# Editing an antibody Fv against a MafI family immunity protein

The target is a MafI family immunity protein from Nocardioides sp., possibly a single domain of it.

Target sequence: MNAYLLECVGFFEEVRGMVPAIDLADARSLLDHGEPAEGVSILAWVLAEQGITITNEMAAKVRRLTAELIDPQDLPAQFRV

Starting Fv, numbered sequentially along each chain: VH: EVQLVQSGAEVKKPGESLNISCKASGYTFTDDLIAWVRQLPGKGLEWMGIIDPEYSETRYSPSFQGQVTISADKSISTAYLQWRSLKASDSAVYYCARRGSIYGSFDLWGRGTLVTVSS VL: QSVLTQPPSVSGAPGQRVTISCAGSSSNIGAGFSVYWYQQLPGTAPKLLIYGNNKRPSGVPDRFSGSKSGTSASLAITGLQAEDEADYYCQSLDKSRPRSSVFGTGTKVTVL

Computed backbone of the complex, before any changes:
């Protein structure tokens, strides 16, 4: 498992305890099937929808992990600069 | 032999209740989500909602929130779609579909349940 | 609720190429979400045709191919055959609340 994928999975595990399992299913499937950036983007939207307080560190991590595939304007406002 | 088997066609009158079923076999029912999809006569597919059978957690499309109830009984590997009071506009084919095993795709579909609501 | 827009119909002669567009928005395809395609033969349930934008499940011929660019996706059918006459739907995840799937409006493919 490459370092990038390990980091995306690590972020998934950070989120796992914060929201109901049904809201994580798509992100899990995407991480398991080679689409980690899409998976992380879904987690960001789940956190925003659930009203979870987003730290600056978490926002920066999400922006970095999704940068190659996701325009920052497609992230929730809490994760943008 | 992996399949979703749906209950048979229904002919109902407006105001009646209805509960249609979707029984899974050939895979572990609680491993994947079950969605319900409506197809009005001559129209396209509409996502209605989805259930996690392990925890009985549901999410609904805004168009269907409050209009139907999705539930599951994991002891018999069955999901349900239920109306309290049918309308003529509910006449459609209703599909159940498994979601989650390939990229969150709908990779397994029931054959559909035709519901006809007429006065 | 968001919808993915497809042409109502396309047609082609046997052996020809047809394409089906799927126009999304910034809330679905444009948010970086994968596109899926389903084939629905007359009188039958939908069947998964394409997943992950361009991947085929086992048993789907390689004359079916998918692509995604920007807020839109496309399904191509080459070497069109009579058996391809069906309705085709694109589908994507959507960031709308609650998190829901969005189906395309559907395209009927007619083989001339």
């Amino acid at each position: 498992m490459n370092a990038y994928l390990l980091e995306c999975v690590g972020f998934f595990e950070e989120v796992r305890g914060m929201v109901p399992a049904i809201d994580l299913a798509d992100a899990r499937s995407l991480l398991d099937h080679g689409e980690p950036a899409e998976g992380v983007s879904i987690l960001a939207w789940v956190l925003a929808e659930q009203g979870i307080t987003i730290t600056n560190e978490m926002a920066a991590k999400v922006r970095r992990l999704t940068a190659e595939l996701i325009d920052p304007q497609d992230l929730p406002a809490q994760f943008r600069v | 032999e992996v399949q979703l088997v749906q209950s048979g066609a229904e002919v109902k009158k407006p105001g009646e209740s209805l509960n249609i079923s979707c029984k899974a076999s050939g895979y572990t029912f609680t491993d994947d989500l079950i969605a319900w999809v409506r197809q009005l006569p001559g129209k396209g597919l509409e996502w209605m909602g989805i259930i996690d059978p392990e925890y009985s957690e549901t999410r609904y499309s805004p168009s269907f929130q409050g209009q139907v109830t999705i539930s599951a009984d994991k002891s018999i590997s069955t999901a349900y779609l239920q109306w309290r009071s049918l309308k003529a506009s509910d006449s459609a084919v209703y599909y159940c579909a498994r979601r989650g095993s390939i990229y969150g795709s709908f990779d397994l579909w029931g054959r559909g349940t035709l519901v006809t609501v007429s006065s | 609720q968001s919808v993915l827009t497809q042409p109502p119909s396309v047609s082609g002669a046997p052996g020809q190429r047809v394409t089906i567009s799927c126009a999304g928005s910034s809330s679905n395809i444009g948010a970086g979400f994968s596109v899926y395609w389903y084939q629905q033969l007359p009188g039958t349930a939908p069947k998964l045709l394409i997943y992950g934008n361009n991947k085929r499940p086992s048993g789907v011929p390689d004359r079916f191919s998918g692509s995604k660019s920007g807020t839109s996706a496309s399904l191509a059918i080459t070497g069109l055959q009579a058996e391809d006459e069906a309705d085709y739907y694109c589908q994507s995840l959507d960031k709308s609340r609650p998190r829901s799937s969005v189906f395309g409006t559907g395209t009927k493919v007619t083989v001339l």

All structures and binding outcomes here are computed predictions, not experimental measurements.

## Variant 1

What does heavy-chain L33F, in CDR-H1, do to the starting design?

Result: It is predicted to impair binding severely and is dropped. The leucine rests against target A25, in a helix, whereas the phenylalanine variant cannot be placed reliably on the target. A rigid ring may be too bulky for this spot.

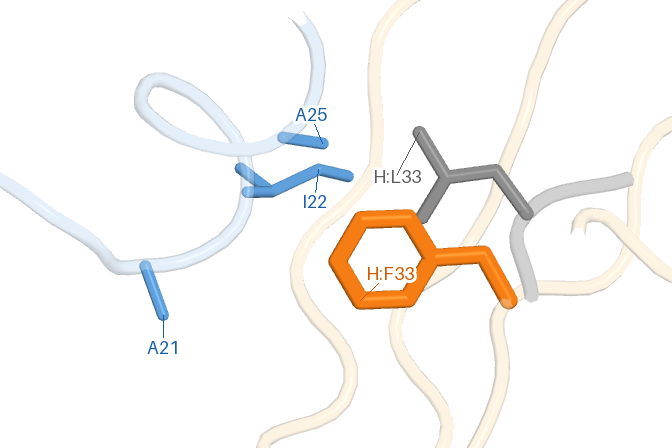
Heavy-chain L33F near target A21, I22 and A25, with the old side chain gray, the new one orange and target residues blue. Here and below, any dashes link polar atoms that lie close in one sampled model; only those that persist from model to model count as bonds in the text.

## Variant 2

How does heavy-chain D52Y, in CDR-H2, compare with the starting design?

Result: Predicted binding is greatly improved, making this the best design so far. Aspartate touches only target I22, while tyrosine covers both A21 and I22. Nearby, heavy-chain E57 gains contact with target P20 and A21, including a hydrogen bond to the A21 backbone. This nonpolar patch probably suits a ring better than a charged carboxylate.

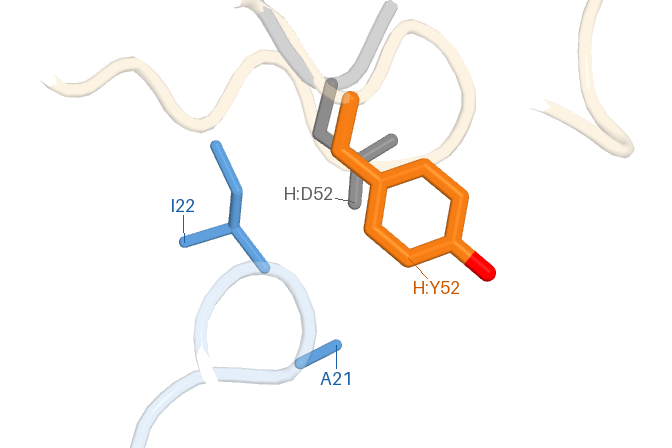
Heavy-chain D52Y beside target A21 and I22.

## Variant 3

What happens with heavy-chain Y52D/S101M, which restores the aspartate and changes CDR-H3?

Result: Predicted binding is sharply reduced, and both edits are discarded. Beforehand, Y52 covers target A21 and I22, and S101 only grazes target S29 and H33. Afterward, no dependable complex emerges. Variant 2 suggests that losing the tyrosine is costly, but the methionine's own effect is unknown.

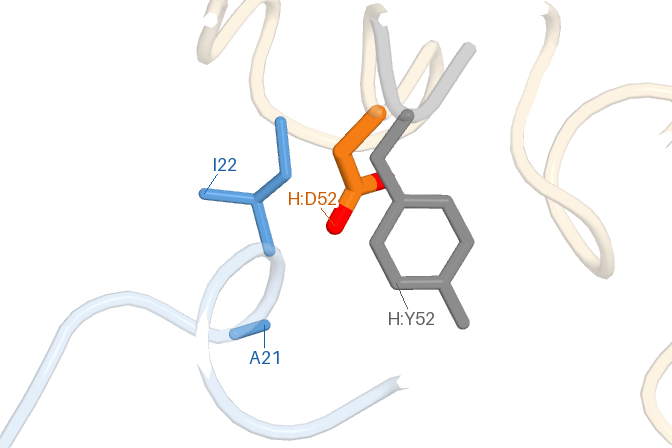
The heavy-chain Y52D edit with target A21 and I22.

## Variant 4

What follows from adding a methyl group to CDR-H3 with heavy-chain G100A?

Result: The edit is predicted to impair binding heavily and is not kept. The glycine backbone hydrogen-bonds to target S29, but with alanine the binding arrangement becomes uncertain. In its present form, the loop may need glycine's small size or flexibility.

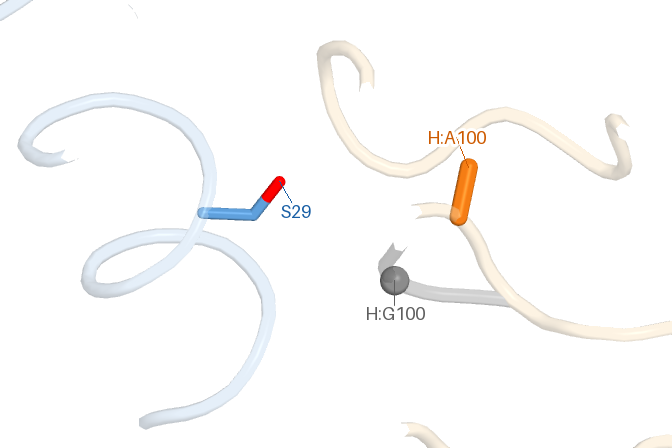
Heavy-chain G100A next to target S29.

## Variant 5

How does heavy-chain R59L, in CDR-H2, affect the best design so far?

Result: Predicted binding is reduced, so arginine stays. Both side chains lie against target I22, but only arginine forms a salt bridge with target D23. Elsewhere, light-chain P98 loses contact with target V46, and the heavy-chain S101 backbone gains a hydrogen bond to target H33. Arginine probably fits because its stem serves a nonpolar residue while its tip serves the acidic neighbor.

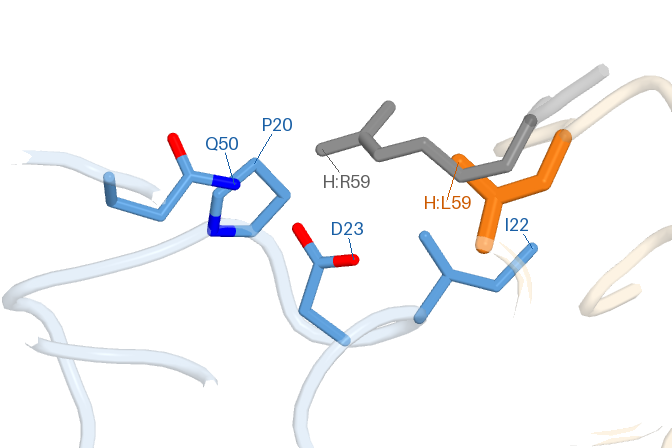
Heavy-chain R59L among target P20, I22, D23 and Q50.

## Variant 6

What is the effect of removing a CDR-H3 ring with heavy-chain Y103G?

Result: This is predicted to improve binding and becomes the best design so far. Tyrosine lies across target L30, H33 and E35 and hydrogen-bonds to the H33 backbone. Glycine gives all that up but retains the position's backbone hydrogen bond to target S29, while the heavy-chain S101 backbone gains one to target H33. Despite its contacts, the ring may keep the loop from settling against the helix end.

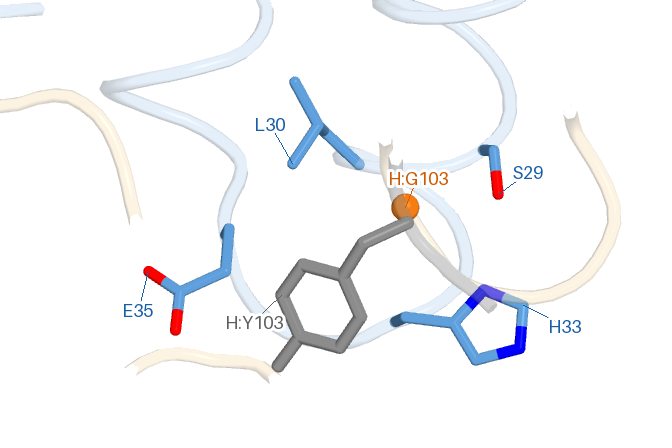
Heavy-chain Y103G with target S29, L30, H33 and E35.

## Variant 7

How does a charge reversal in CDR-H2, heavy-chain E57K, fare?

Result: Predicted binding is greatly reduced, and glutamate is retained. E57 nestles against target A21 and I22 and hydrogen-bonds to the backbone of both, while the lysine variant yields no trustworthy complex. Backbone NH groups at the start of a helix welcome a negatively charged acceptor, a role lysine cannot fill, which likely explains the loss.

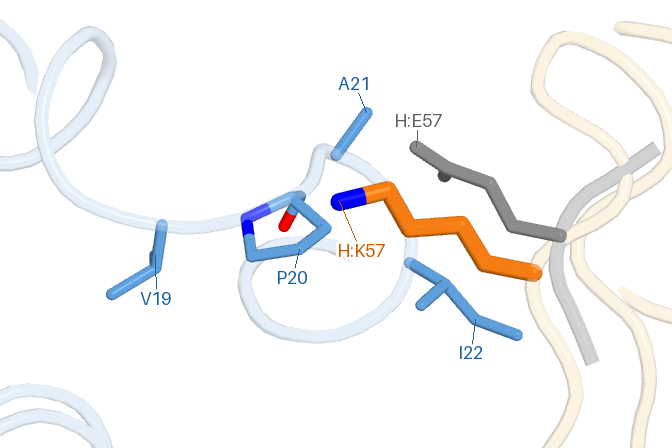
Heavy-chain E57K, overlaid on the earlier design's pose, with target V19, P20, A21 and I22.

## Variant 8

What does light-chain R99T, in CDR-L3, do?

Result: Predicted binding is essentially unchanged, so the best design so far stands. Arginine touches target D23 and forms salt bridges with D23 and E49. Threonine offers only a hydrogen bond to D23, and light-chain F33 loses its contact with target E38. The salt bridges may add little, or the new hydrogen bond may compensate.

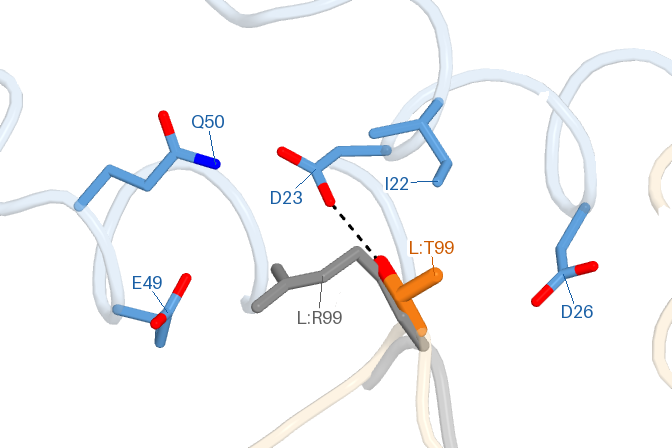
Light-chain R99T with target I22, D23, D26, E49 and Q50.

## Variant 9

What about alanine at the same position, light-chain R99A?

Result: Again predicted binding is about the same, and arginine remains. Alanine loses both salt bridges and merely brushes target I22 and D26, while light-chain L93 gains contact with D26. With no side-chain hydrogen bond to compensate, the simpler inference is that this arginine contributes little overall.

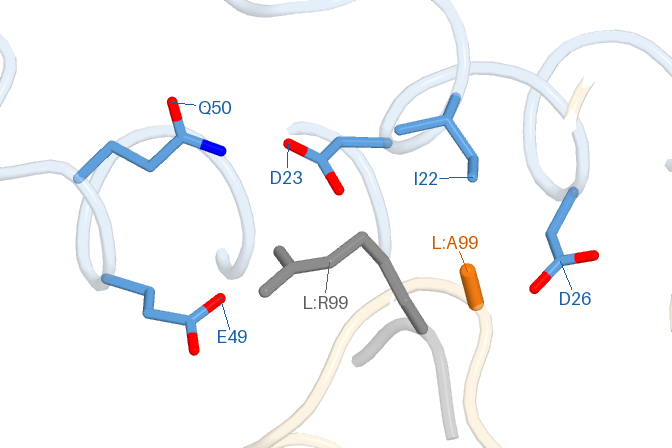
Light-chain R99A with target I22, D23, D26, E49 and Q50.

## Variant 10

How do edits in CDR-L1 and CDR-L3 together, light-chain A31F/L93M, perform?

Result: The pair is predicted to impair binding substantially, and neither is carried forward. Alanine scarcely reaches target I70 and D74, whereas phenylalanine presses against S41, W45 and D74. Methionine keeps leucine's contact with target I42 and adds D26 and L30. Light-chain P98, however, loses contact with target W45. The added contacts do not explain the decline, and neither edit can be blamed individually.

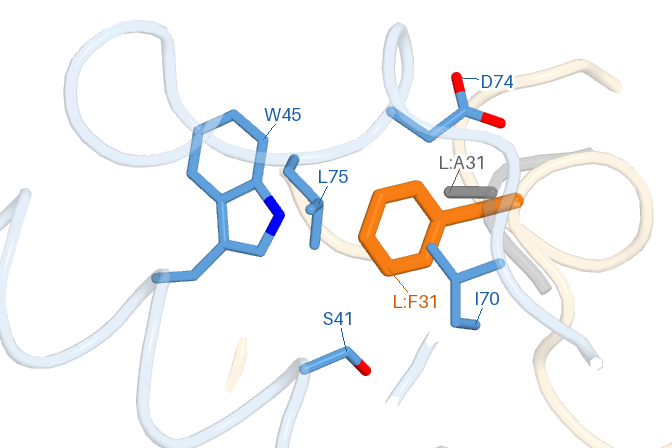
The light-chain A31F edit with target S41, W45, I70, D74 and L75.

## Variant 11

What happens when heavy-chain G103L places an aliphatic side chain in CDR-H3?

Result: Predicted binding is strongly reduced, so glycine stays. Leucine preserves the backbone hydrogen bond to target S29 and touches L30, H33 and E35, as tyrosine did. The heavy-chain G104 backbone also gains a bond to target S29. Since both larger residues trail glycine, bulk here seems to cost more than its contacts repay.

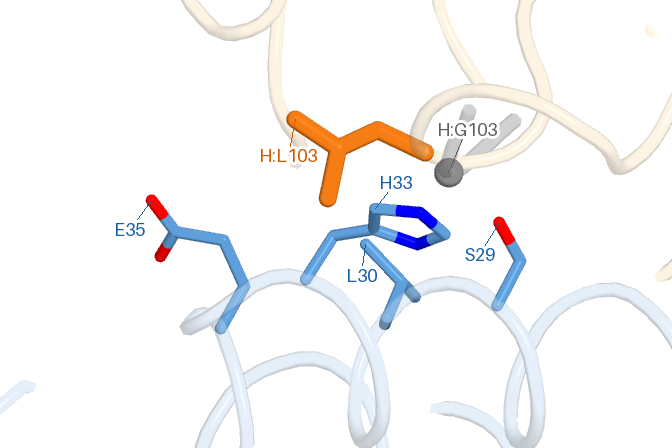
Heavy-chain G103L with target S29, L30, H33 and E35.

## Variant 12

How does the CDR-H3 pair heavy-chain G100A/G104A compare with the best design so far?

Result: Predicted binding is improved, and this becomes the best design so far. A100 keeps glycine's backbone hydrogen bond to target S29, adds one to R28 and rests on A25. A104 sits against target D26, where glycine only skimmed D26 and L30.

G100A alone fared badly in variant 4, but that loop still carried Y103 and G104. Its effect apparently depends on its neighbors, perhaps because they determine whether a methyl group has room. Neither alanine can take sole credit.

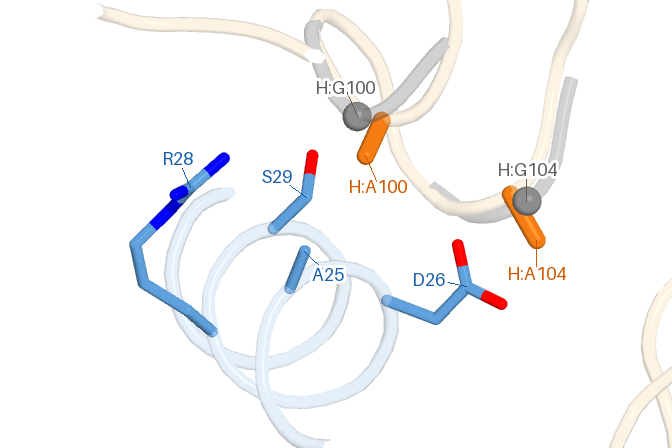
Heavy-chain G100A/G104A along target A25, D26, R28 and S29.

## Variant 13

What comes of exchanging a ring for a branched side chain with heavy-chain Y52L?

Result: Predicted binding is virtually unchanged, and tyrosine is kept. Leucine covers the same target residues, A21 and I22. Heavy-chain E57 loses contact with target P20, while light-chain P98 gains contact with target E49. With leucine matching tyrosine and aspartate well behind, nonpolar coverage appears to matter more than aromaticity.

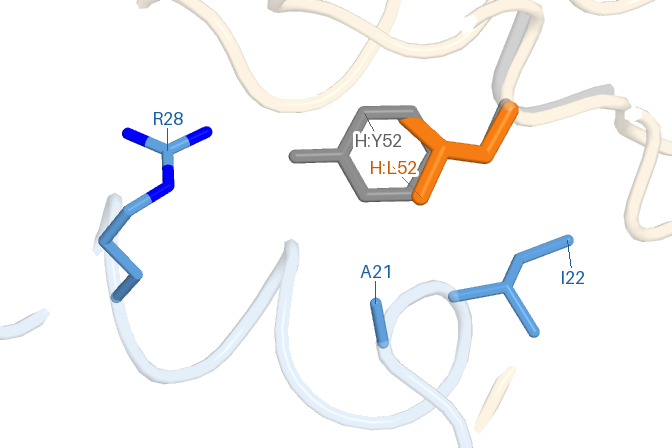
Heavy-chain Y52L near target A21, I22 and R28.

## Variant 14

How does heavy-chain I50M, in CDR-H2, fare?

Result: The edit leaves predicted binding roughly unchanged and is not adopted. Isoleucine and methionine both lie against target I22, suggesting that either hydrophobic shape serves.

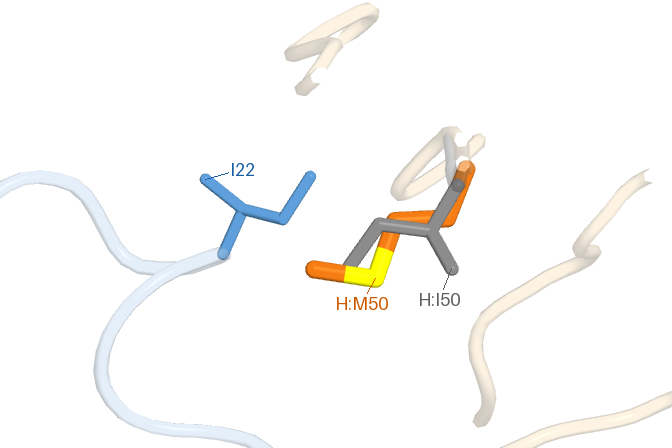
Heavy-chain I50M beside target I22.

## Variant 15

What does proline do in CDR-H3, as heavy-chain G103P?

Result: It is predicted to impair binding markedly and is set aside. Proline touches target L30 and H33 but loses glycine's backbone hydrogen bond to S29. Heavy-chain A100 also loses its contact with target A25 and its bond to R28, and heavy-chain I50 parts from target I22. Proline lacks a backbone NH and restricts the loop's shape, which may compound the cost of bulk suggested by tyrosine and leucine.

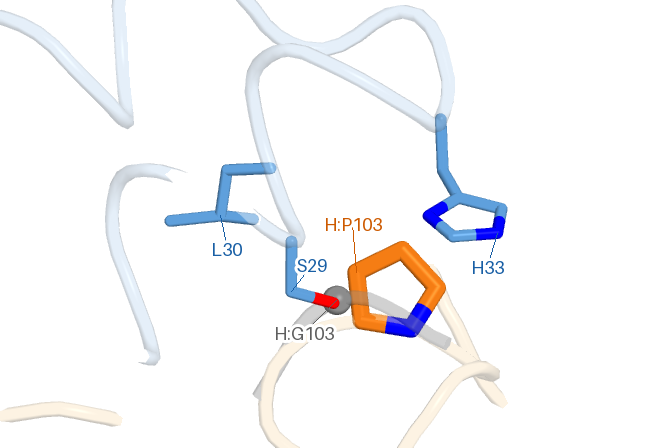
Heavy-chain G103P with target S29, L30 and H33.

## Variant 16

What is the effect of heavy-chain I102S, also in CDR-H3?

Result: Predicted binding is greatly reduced, so isoleucine stays. It leans on target H33, whereas serine makes only glancing contact with S29 and H33. Light-chain L93 gains contact with target D26, but heavy-chain I50 and A100 lose the same interactions as in variant 15. The isoleucine may help seat the whole loop.

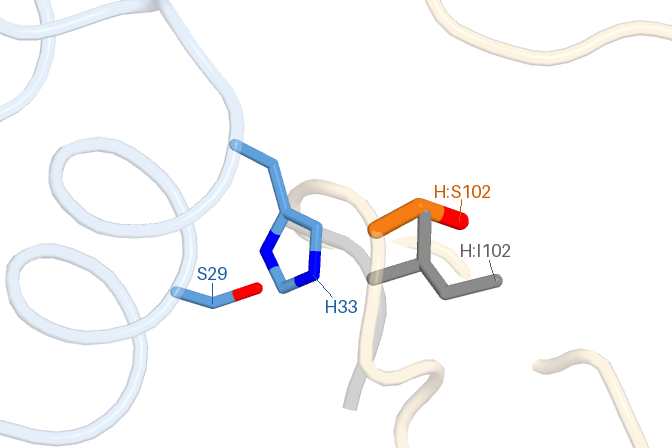
Heavy-chain I102S near target S29 and H33.

## The overall best design

Variant 12 is the overall best, carrying heavy-chain D52Y/G100A/Y103G/G104A and the original light chain. Its predicted binding is greatly improved over the start, and its interface is modelled with confidence.

Final sequence: VH: EVQLVQSGAEVKKPGESLNISCKASGYTFTDDLIAWVRQLPGKGLEWMGIIYPEYSETRYSPSFQGQVTISADKSISTAYLQWRSLKASDSAVYYCARRASIGASFDLWGRGTLVTVSS VL: QSVLTQPPSVSGAPGQRVTISCAGSSSNIGAGFSVYWYQQLPGTAPKLLIYGNNKRPSGVPDRFSGSKSGTSASLAITGLQAEDEADYYCQSLDKSRPRSSVFGTGTKVTVL

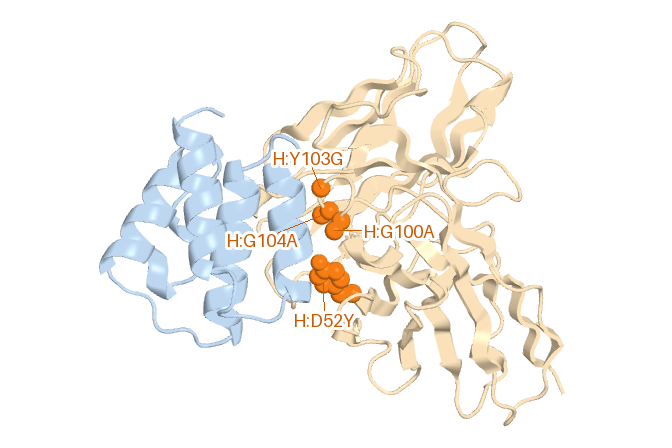
The whole final complex, with the target pale blue, the binder pale orange and side chains that differ from the start as orange spheres.

## What this target wants from a binder

Around target A21, I22 and A25, the predictions favor nonpolar coverage from the heavy chain: tyrosine or leucine at 52, isoleucine or methionine at 50, and leucine at 33. They also favor heavy-chain E57 bonding to the target's A21 and I22 backbone, and heavy-chain R59 pairing with target D23.

Along target A25 to H33, they favor a CDR-H3 that hydrogen-bonds through its backbone, especially to S29. That means glycine at heavy-chain 103, with alanines at 100 and 104 introduced together, and the hydrophobic I102 against target H33.

Other modelled contacts were not tested individually. Heavy-chain D32 and R99 pair with target R28 and D26, respectively. Light-chain F33, S34, K55, L93 and K95 engage the surface around target E35, E38, I42 and W45. Light-chain R99 pairs with target E49 but appears dispensable.

In the heavy chain, the predictions argue against F33, D52, K57, L59, S102, tyrosine, leucine or proline at 103, and A100 in the otherwise original loop. They also disfavor light-chain A31F/L93M. On this target, additional contacts do not reliably mean better predicted binding.